The chemical problem at this site on a DUF943 family protein from Erwinia tracheiphila was a mixed surface: aromatic and aliphatic side chains on strands, bordered by polar and charged loops. An antibody Fv had to cover the greasy part while satisfying the polar groups around it.

Target: MRDQQVCVTTDILVNNFPYTDKGKIDWWLKNKDMFKEKYGIPKPDSDGSFTVNFWDFGDGYVETDGYDRLCFSDMKPPLNCINKNSLMFVKNGKNTGMSFWVDGGIYRVKENGKTVKSNYE

Starting Fv: VH: EVQLVESGGGLVQPKGSLKLSCATSGFTFSRSTMHWVRQAPGKDLEWVARIRSKSKNYATYYAASVKDRITISRDDSQSMLYLEMNSLRSEDTAMYYCVRQDEITGLPLLDFWGQGTTLTVSS VL: EIQMTQTTSSLSASLGDRVTISCRASQDIEGILNWYQQQPDGAVKLLIYYAEDLHSGVPSRFSGSGSGTDYSLTITNLEQEDIATYFCQQASRYSVTFGGGTKLEIK

Co-folded model of the target and the binder:
Amino acid sequence: MRDQQVCVTTDILVNNFPYTDKGKIDWWLKNKDMFKEKYGIPKPDSDGSFTVNFWDFGDGYVETDGYDRLCFSDMKPPLNCINKNSLMFVKNGKNTGMSFWVDGGIYRVKENGKTVKSNYE
Amino acid sequence: EVQLVESGGGLVQPKGSLKLSCATSGFTFSRSTMHWVRQAPGKDLEWVARIRSKSKNYATYYAASVKDRITISRDDSQSMLYLEMNSLRSEDTAMYYCVRQDEITGLPLLDFWGQGTTLTVSS
Amino acid sequence: EIQMTQTTSSLSASLGDRVTISCRASQDIEGILNWYQQQPDGAVKLLIYYAEDLHSGVPSRFSGSGSGTDYSLTITNLEQEDIATYFCQQASRYSVTFGGGTKLEIK
Repeated sequence: MRDQQVCVTTDILVNNFPYTDKGKIDWWLKNKDMFKEKYGIPKPDSDGSFTVNFWDFGDGYVETDGYDRLCFSDMKPPLNCINKNSLMFVKNGKNTGMSFWVDGGIYRVKENGKTVKSNYE
Repeated sequence: EVQLVESGGGLVQPKGSLKLSCATSGFTFSRSTMHWVRQAPGKDLEWVARIRSKSKNYATYYAASVKDRITISRDDSQSMLYLEMNSLRSEDTAMYYCVRQDEITGLPLLDFWGQGTTLTVSS
Repeated sequence: EIQMTQTTSSLSASLGDRVTISCRASQDIEGILNWYQQQPDGAVKLLIYYAEDLHSGVPSRFSGSGSGTDYSLTITNLEQEDIATYFCQQASRYSVTFGGGTKLEIK
């Protein structure tokens, strides 16, 4: 697993991430305190909202080359982008609450603390 | 840059058939879910169909209004999306948009829209 | 099928104004609600997704809110390029449905 913390907030580049949706969610829940203490992630807004995005680092940094890529403005061009291969988003929305966005859909955290998958799309 | 270019529209007789095409570039087409959305003159946007990526076994979903008359398909090697329409009716007259779904989670975030191609079914 | 209602079909406002466009779902859509801008020439852009999140490149003068069945789009400091029709869209079920649109004109 390769871990990259970026100061551009909420975007984390990884290798060897869990394969299954449940595995990804469980991995975050196990490691979230470490991320908070060691890296200060998540970094909530004044209303408590945040997003933490996990991207597959793949073959590393690439040029934008006109493709729809995720580029980091705080890095020296031209090798400051990655392919948009998303693995999981961890979101806490003001209106929408806590959710996990994974390959199979959105898992929402309900009032009782249970995580429930949204309807099939 | 992301580009979605529709083609194949035109004037068709009732009960006729037509195949719309969408040429795509600037993104990894094979990992994207793709949609067709239409808009009749002066009317609302109406979702028509979507086709999932290879990792989702190219699963297809259709609006009830078009089921059994329309087939969505894709060719990942050419980065092309298609909509085959049969038994055309006057209510199929519309601007047809090729639309990309952002592949972050499989949510239908319709984040890039083509300029559209017009299908007119004569009376 | 989930019906999306935008009760205001057209709206007139002045440059610099603040406007709010409403959208109501026929049942709870769990925040899975997006907003689109359609220009007079027909071009469509995503503005807001998941009720409240700005799409990349969208000015911060656009914002979304709501939950359950009631959602809104707010535009502040109206600019001339904001002349457009605004659509809400749900995707909390297998099918996708759009609201009827709200046409915004600037005096």

All structures here were generated by a model, and the effects on binding were predicted by evaluating those interfaces, not measured. Numbering runs sequentially along each chain. Antibody residues are labelled heavy-chain or light-chain; unlabelled residues are the target's.

At the start, CDR-H3 and light-chain Tyr50 rested against Trp101 and Ile106, while light-chain Glu52 hydrogen-bonded to the Lys94–Thr96 loop. Each mutant was built on and compared with the incumbent, the best design so far.

Heavy-chain Arg31Leu + light-chain Glu30Ala was strongly disfavored by the calculation. Leucine could not replace the arginine's hydrogen bond to Asn85, and alanine lost the packing and backbone hydrogen bond with Arg108. Stripping polar contacts from the rim probably explained the drop.

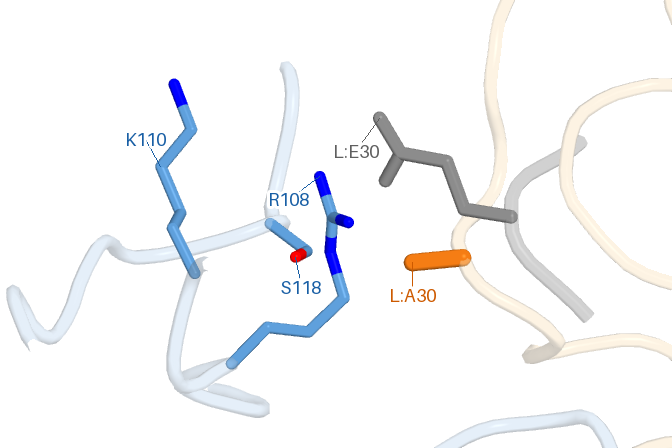
Light-chain Glu30Ala beside Arg108 and Ser118, with the old side chain gray, the new one orange and target residues blue. Dashes in these pictures mark polar contacts in a single prediction; a bond that most other predictions lack is treated as absent in the text.

Heavy-chain Phe27Arg + Ile104Arg + Thr105Asp, with light-chain Tyr50Met, was far less likely to bind, by the model. No reliable pose emerged. Heavy-chain Ile104 and Thr105 had lain against Phe89 and Trp101, surfaces likely to suit charges poorly, and the light-chain ring covering Trp101 was also gone.

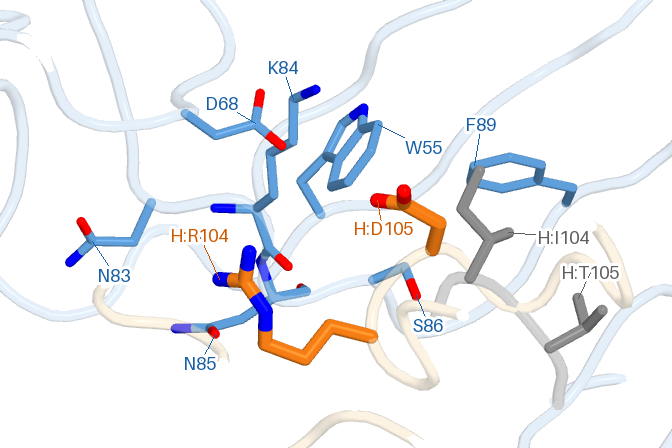
Heavy-chain Ile104Arg + Thr105Asp overlaid on the incumbent's pose, near Trp55, Ser86 and Phe89.

Heavy-chain Gly106Pro + light-chain Gly31His was predicted to strengthen binding and became the incumbent. Both glycines had only grazed the target. In a shifted pose, proline packed against Trp101, Gly105 and Ile106, and histidine against Thr96. The added packing apparently outweighed lost hydrogen bonds to Arg108, and proline may also have stiffened CDR-H3.

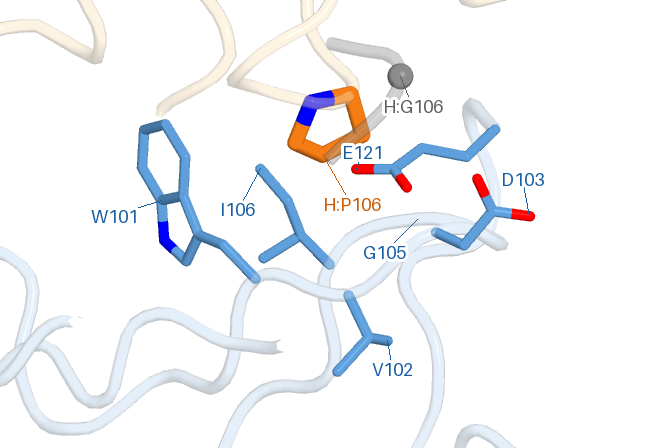
Heavy-chain Gly106Pro with Trp101, Gly105 and Ile106.

The calculation strongly disfavored heavy-chain Pro106Leu + light-chain Glu52Asp. Leucine still met Trp101 but left Gly105 and Ile106. Aspartate bonded only to Asn95, whereas glutamate had also engaged Thr96 and the loop backbone. Being a methylene shorter, it probably lacked the reach.

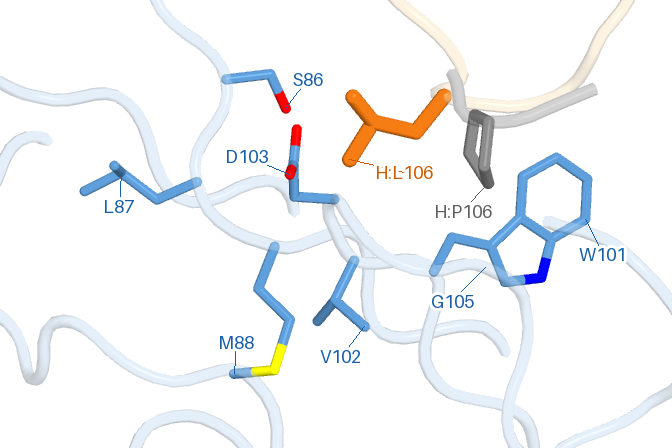
Heavy-chain Pro106Leu near Trp101, Val102 and Gly105.

Light-chain Glu52Lys + Tyr94Arg was predicted to weaken binding greatly. Neither new side chain found a lasting partner. The tyrosine had none in the incumbent either, so suspicion fell on the glutamate's loss: lysine cannot accept hydrogen bonds from the loop.

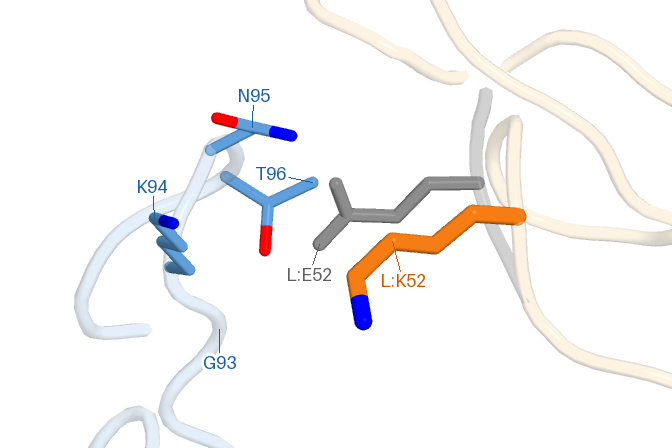
Light-chain Glu52Lys at the Gly93–Thr96 loop.

Light-chain Ile32Phe + Tyr50Trp + Tyr94Leu + Val96Arg was favored by the calculation and took over as incumbent. Phenylalanine lay across Ile106, Ser118 and Tyr120, where isoleucine had met Tyr120 and Glu121. Tryptophan kept the tyrosine's packing and added Arg108. In CDR-L3, leucine and arginine formed hydrogen bonds with Glu121 from previously idle positions. Together these seemed to outweigh losses such as heavy-chain Lys56's salt bridge to Asp103.

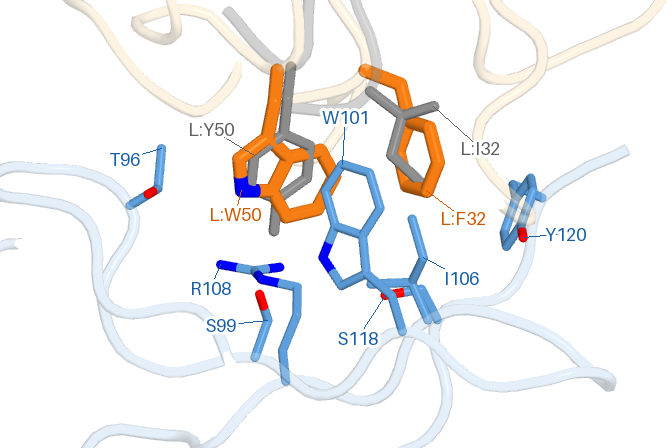
Light-chain Tyr50Trp + Ile32Phe among Trp101, Ile106, Arg108 and Tyr120.

Heavy-chain Arg31Lys + light-chain Arg93Lys left predicted binding essentially unchanged, and the incumbent stayed. The heavy-chain lysine lost the hydrogen bonds to Lys84 and Asn85, while the light-chain lysine still bonded to the Asn119 backbone and touched Glu121. This suggested that the Asn85 bond was dispensable, and that the earlier leucine/alanine mutant had suffered for another reason.

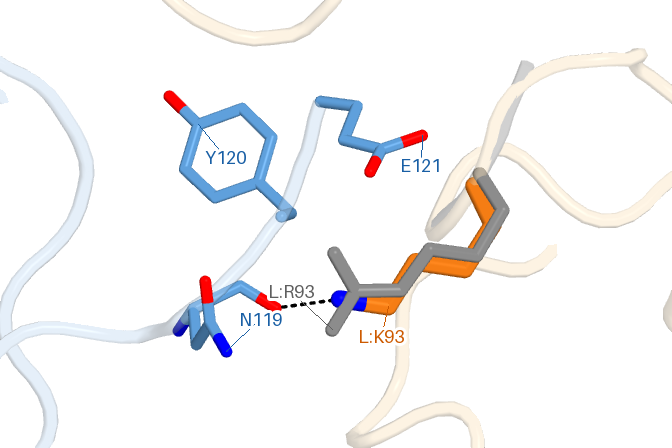
Light-chain Arg93Lys beside Asn119, Tyr120 and Glu121.

By the model, heavy-chain Thr28Ile + light-chain Phe32Leu was less likely to bind. Isoleucine, lacking a hydroxyl, gave up the threonine's hydrogen bonding with Asp68. Leucine kept Tyr120 but lost Ile106 and Ser118, which a broad ring seemed better shaped to span.

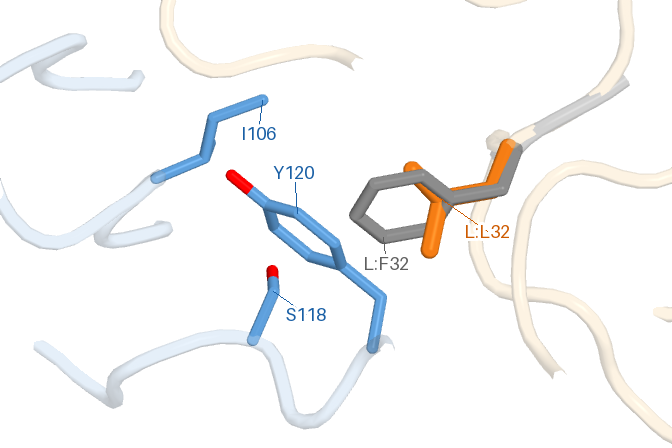
Light-chain Phe32Leu facing Ile106, Ser118 and Tyr120.

Heavy-chain Phe27Lys + Ile104Asn, with light-chain Glu52Leu + Arg93Pro, was heavily disfavored by the calculation. The model could not place this mutant with confidence. The replaced residues had supplied packing on Trp55 and hydrogen bonds to Asn119 and the Lys94–Thr96 loop, so several losses could have contributed.

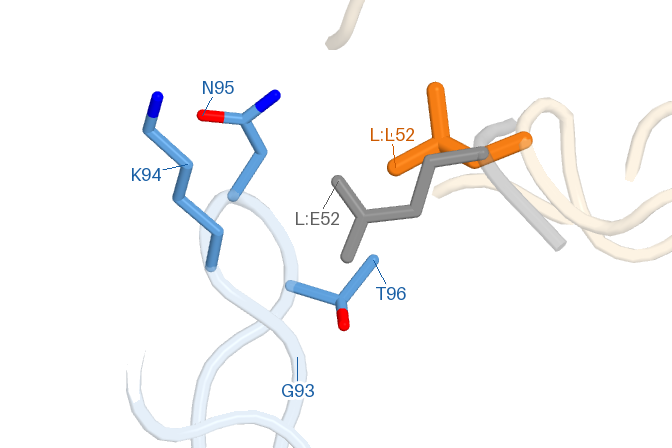
Light-chain Glu52Leu against Gly93, Lys94, Asn95 and Thr96.

Weaker binding was predicted for heavy-chain Leu107Arg + light-chain Trp50Phe. Both new residues still touched Trp101, but both lost Ile106, as did heavy-chain Pro106. Uncovering that hydrophobic side chain, with a new charge nearby, was a plausible cause.

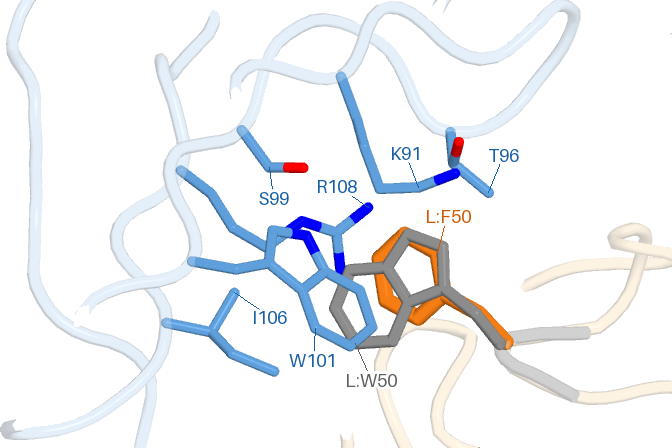
Light-chain Trp50Phe with Thr96, Trp101, Ile106 and Arg108.

Heavy-chain Thr28Asn + Thr105Asp + Pro108Gly, with light-chain Arg93His, was much less likely to bind, by the model. Asparagine kept the backbone hydrogen bond to Asp68 but not the side-chain one. Aspartate lost Phe89, glycine lost Tyr120, and histidine lost Asn119. With damage this widespread, no single mutation could be blamed.

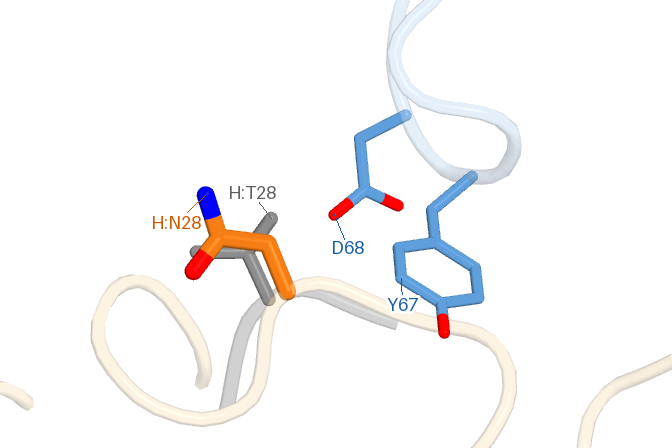
Heavy-chain Thr28Asn next to Tyr67 and Asp68.

The calculation disfavored heavy-chain Thr28Tyr + light-chain Trp50Val. Tyrosine traded Asp68 for a hydrogen bond to Asp65 and packing on Tyr67. Valine reached only Trp101, whereas the indole had also covered Thr96, Ile106 and Arg108, pointing to a need for a large, flat side chain.

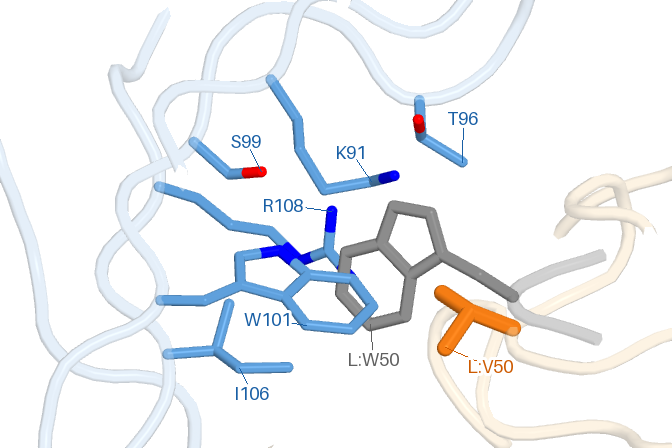
Light-chain Trp50Val amid Thr96, Trp101, Ile106 and Arg108.

Heavy-chain Leu107Ile + light-chain Tyr49Trp was predicted to weaken binding. Both residues kept their partners, Trp101 and Ile106 for the first and Trp101 for the second. Light-chain Glu52 slipped from Gly93 and the Thr96 backbone, but the contacts offered no clear explanation.

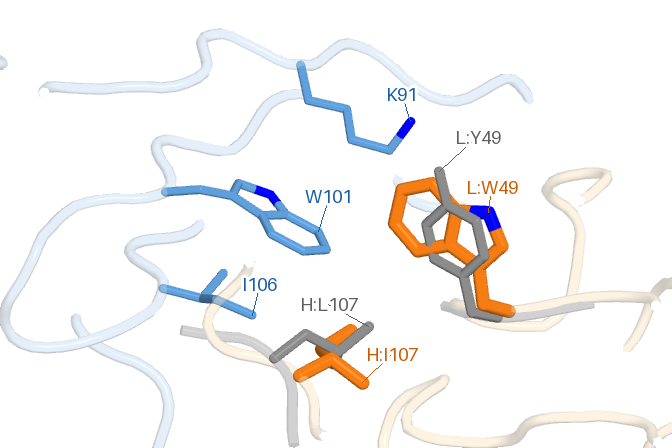
Heavy-chain Leu107Ile + light-chain Tyr49Trp around Trp101 and Ile106.

Heavy-chain Pro106Gly, with light-chain Glu52Asp + Arg93Pro + Arg96Tyr, was far less likely to bind, by the model. Glycine surrendered the packing on Trp101, Gly105 and Ile106, and aspartate only brushed the loop that glutamate had gripped. CDR-L3 also lost hydrogen bonds to Asn119 and Glu121, so the center and edges loosened together.

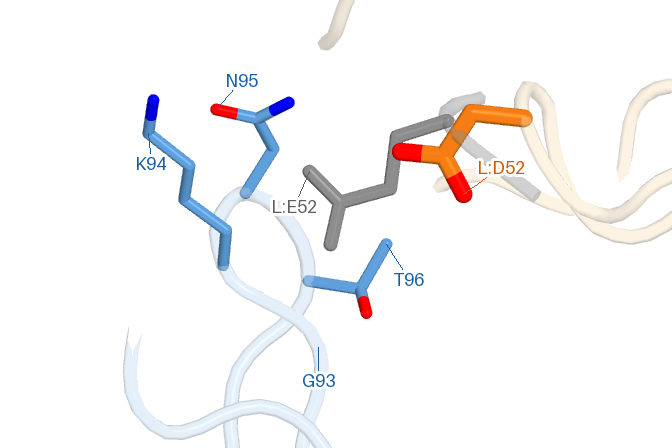
Light-chain Glu52Asp near Asn95 and Thr96.

Heavy-chain Ile104Leu + Leu107Ala, with light-chain Phe32Tyr + Ala51Val, was disfavored by the calculation. Tyrosine preserved the phenylalanine's contacts and valine gained Thr96, but leucine lost Trp55 and alanine fell short of Ile106. Thinner CDR-H3 packing seemed the likelier cause.

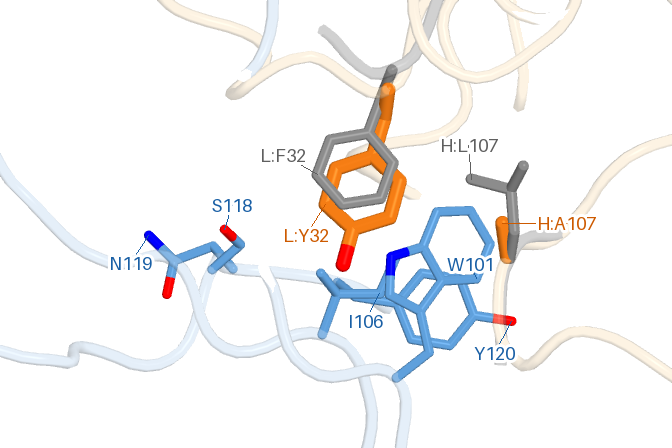
Light-chain Phe32Tyr + heavy-chain Leu107Ala near Trp101, Ile106 and Tyr120.

The model found heavy-chain Leu107Tyr + light-chain Glu30Asn more likely to bind, making it the incumbent. Tyrosine met Trp101 and Ile106 as leucine had, perhaps fitting them better with its ring. Asparagine exchanged a salt bridge to Arg108 for a backbone hydrogen bond. Meanwhile, light-chain His31 bonded to the Asn95 backbone and light-chain Arg93 gained a salt bridge to Glu121. Neither mutation could be credited alone.

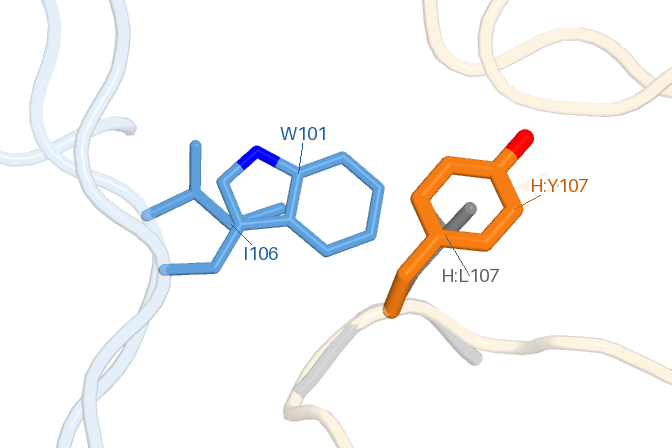
Heavy-chain Leu107Tyr against Trp101 and Ile106.

Light-chain Glu52Gln + Asp53Gly was predicted to weaken binding sharply. No dependable pose was found. Glutamine kept the glutamate's length without its charge, and glycine removed the carboxylate paired with Lys91, suggesting that one or both acids helped anchor CDR-L2.

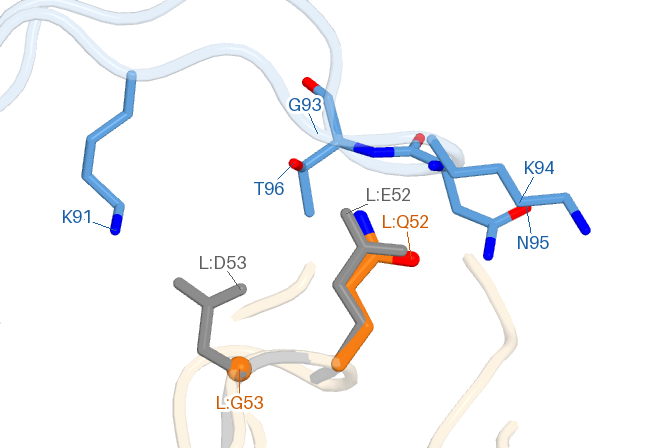
Light-chain Glu52Gln + Asp53Gly laid over the incumbent's pose, by Lys91 and the Gly93–Thr96 loop.

The best design overall carried heavy-chain Gly106Pro + Leu107Tyr and light-chain Glu30Asn + Gly31His + Ile32Phe + Tyr50Trp + Tyr94Leu + Val96Arg. It had a confidently modelled interface and was predicted to bind far better than the start.

Final Fv: VH: EVQLVESGGGLVQPKGSLKLSCATSGFTFSRSTMHWVRQAPGKDLEWVARIRSKSKNYATYYAASVKDRITISRDDSQSMLYLEMNSLRSEDTAMYYCVRQDEITPYPLLDFWGQGTTLTVSS VL: EIQMTQTTSSLSASLGDRVTISCRASQDINHFLNWYQQQPDGAVKLLIYWAEDLHSGVPSRFSGSGSGTDYSLTITNLEQEDIATYFCQQASRLSRTFGGGTKLEIK

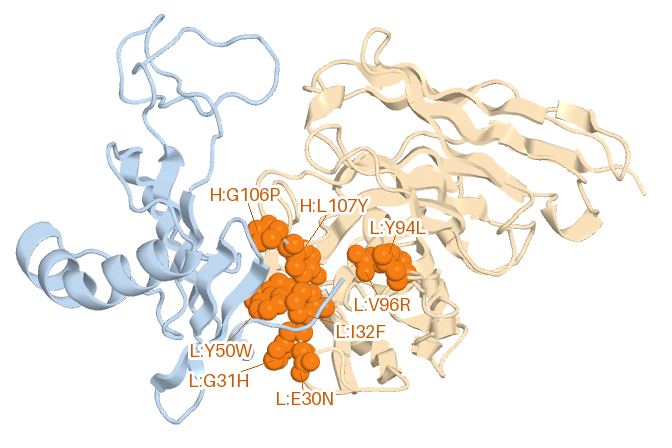
The whole final complex, with the target pale blue, the Fv pale orange and changed side chains as orange spheres.

Mutations always came in groups, so preferences at single positions remained inferences. The predictions favored rings over the hydrophobic center: heavy-chain Pro106 and Tyr107 and light-chain Trp50 around Trp101 and Ile106, with light-chain Phe32 bridging to Tyr120. Heavy-chain Ile104, Thr105 and Pro108 supplied uncharged packing on Trp55, Phe89 and Tyr120.

Around that center, they favored light-chain Glu52 as a long, charged acceptor for the Lys94–Thr96 loop, with light-chain Asp53 opposite Lys91 and light-chain His31 on Thr96. Toward Asn119 and Glu121, they favored basic side chains at light-chain 93 and 96, supported by CDR-L3 backbone hydrogen bonds.

The changes to avoid, by these predictions, were new charges at heavy-chain 104, 105 or 107, smaller side chains that uncovered Ile106, and replacement of light-chain Glu52. Every mutant lacking that glutamate was strongly disfavored, even with aspartate or glutamine in its place.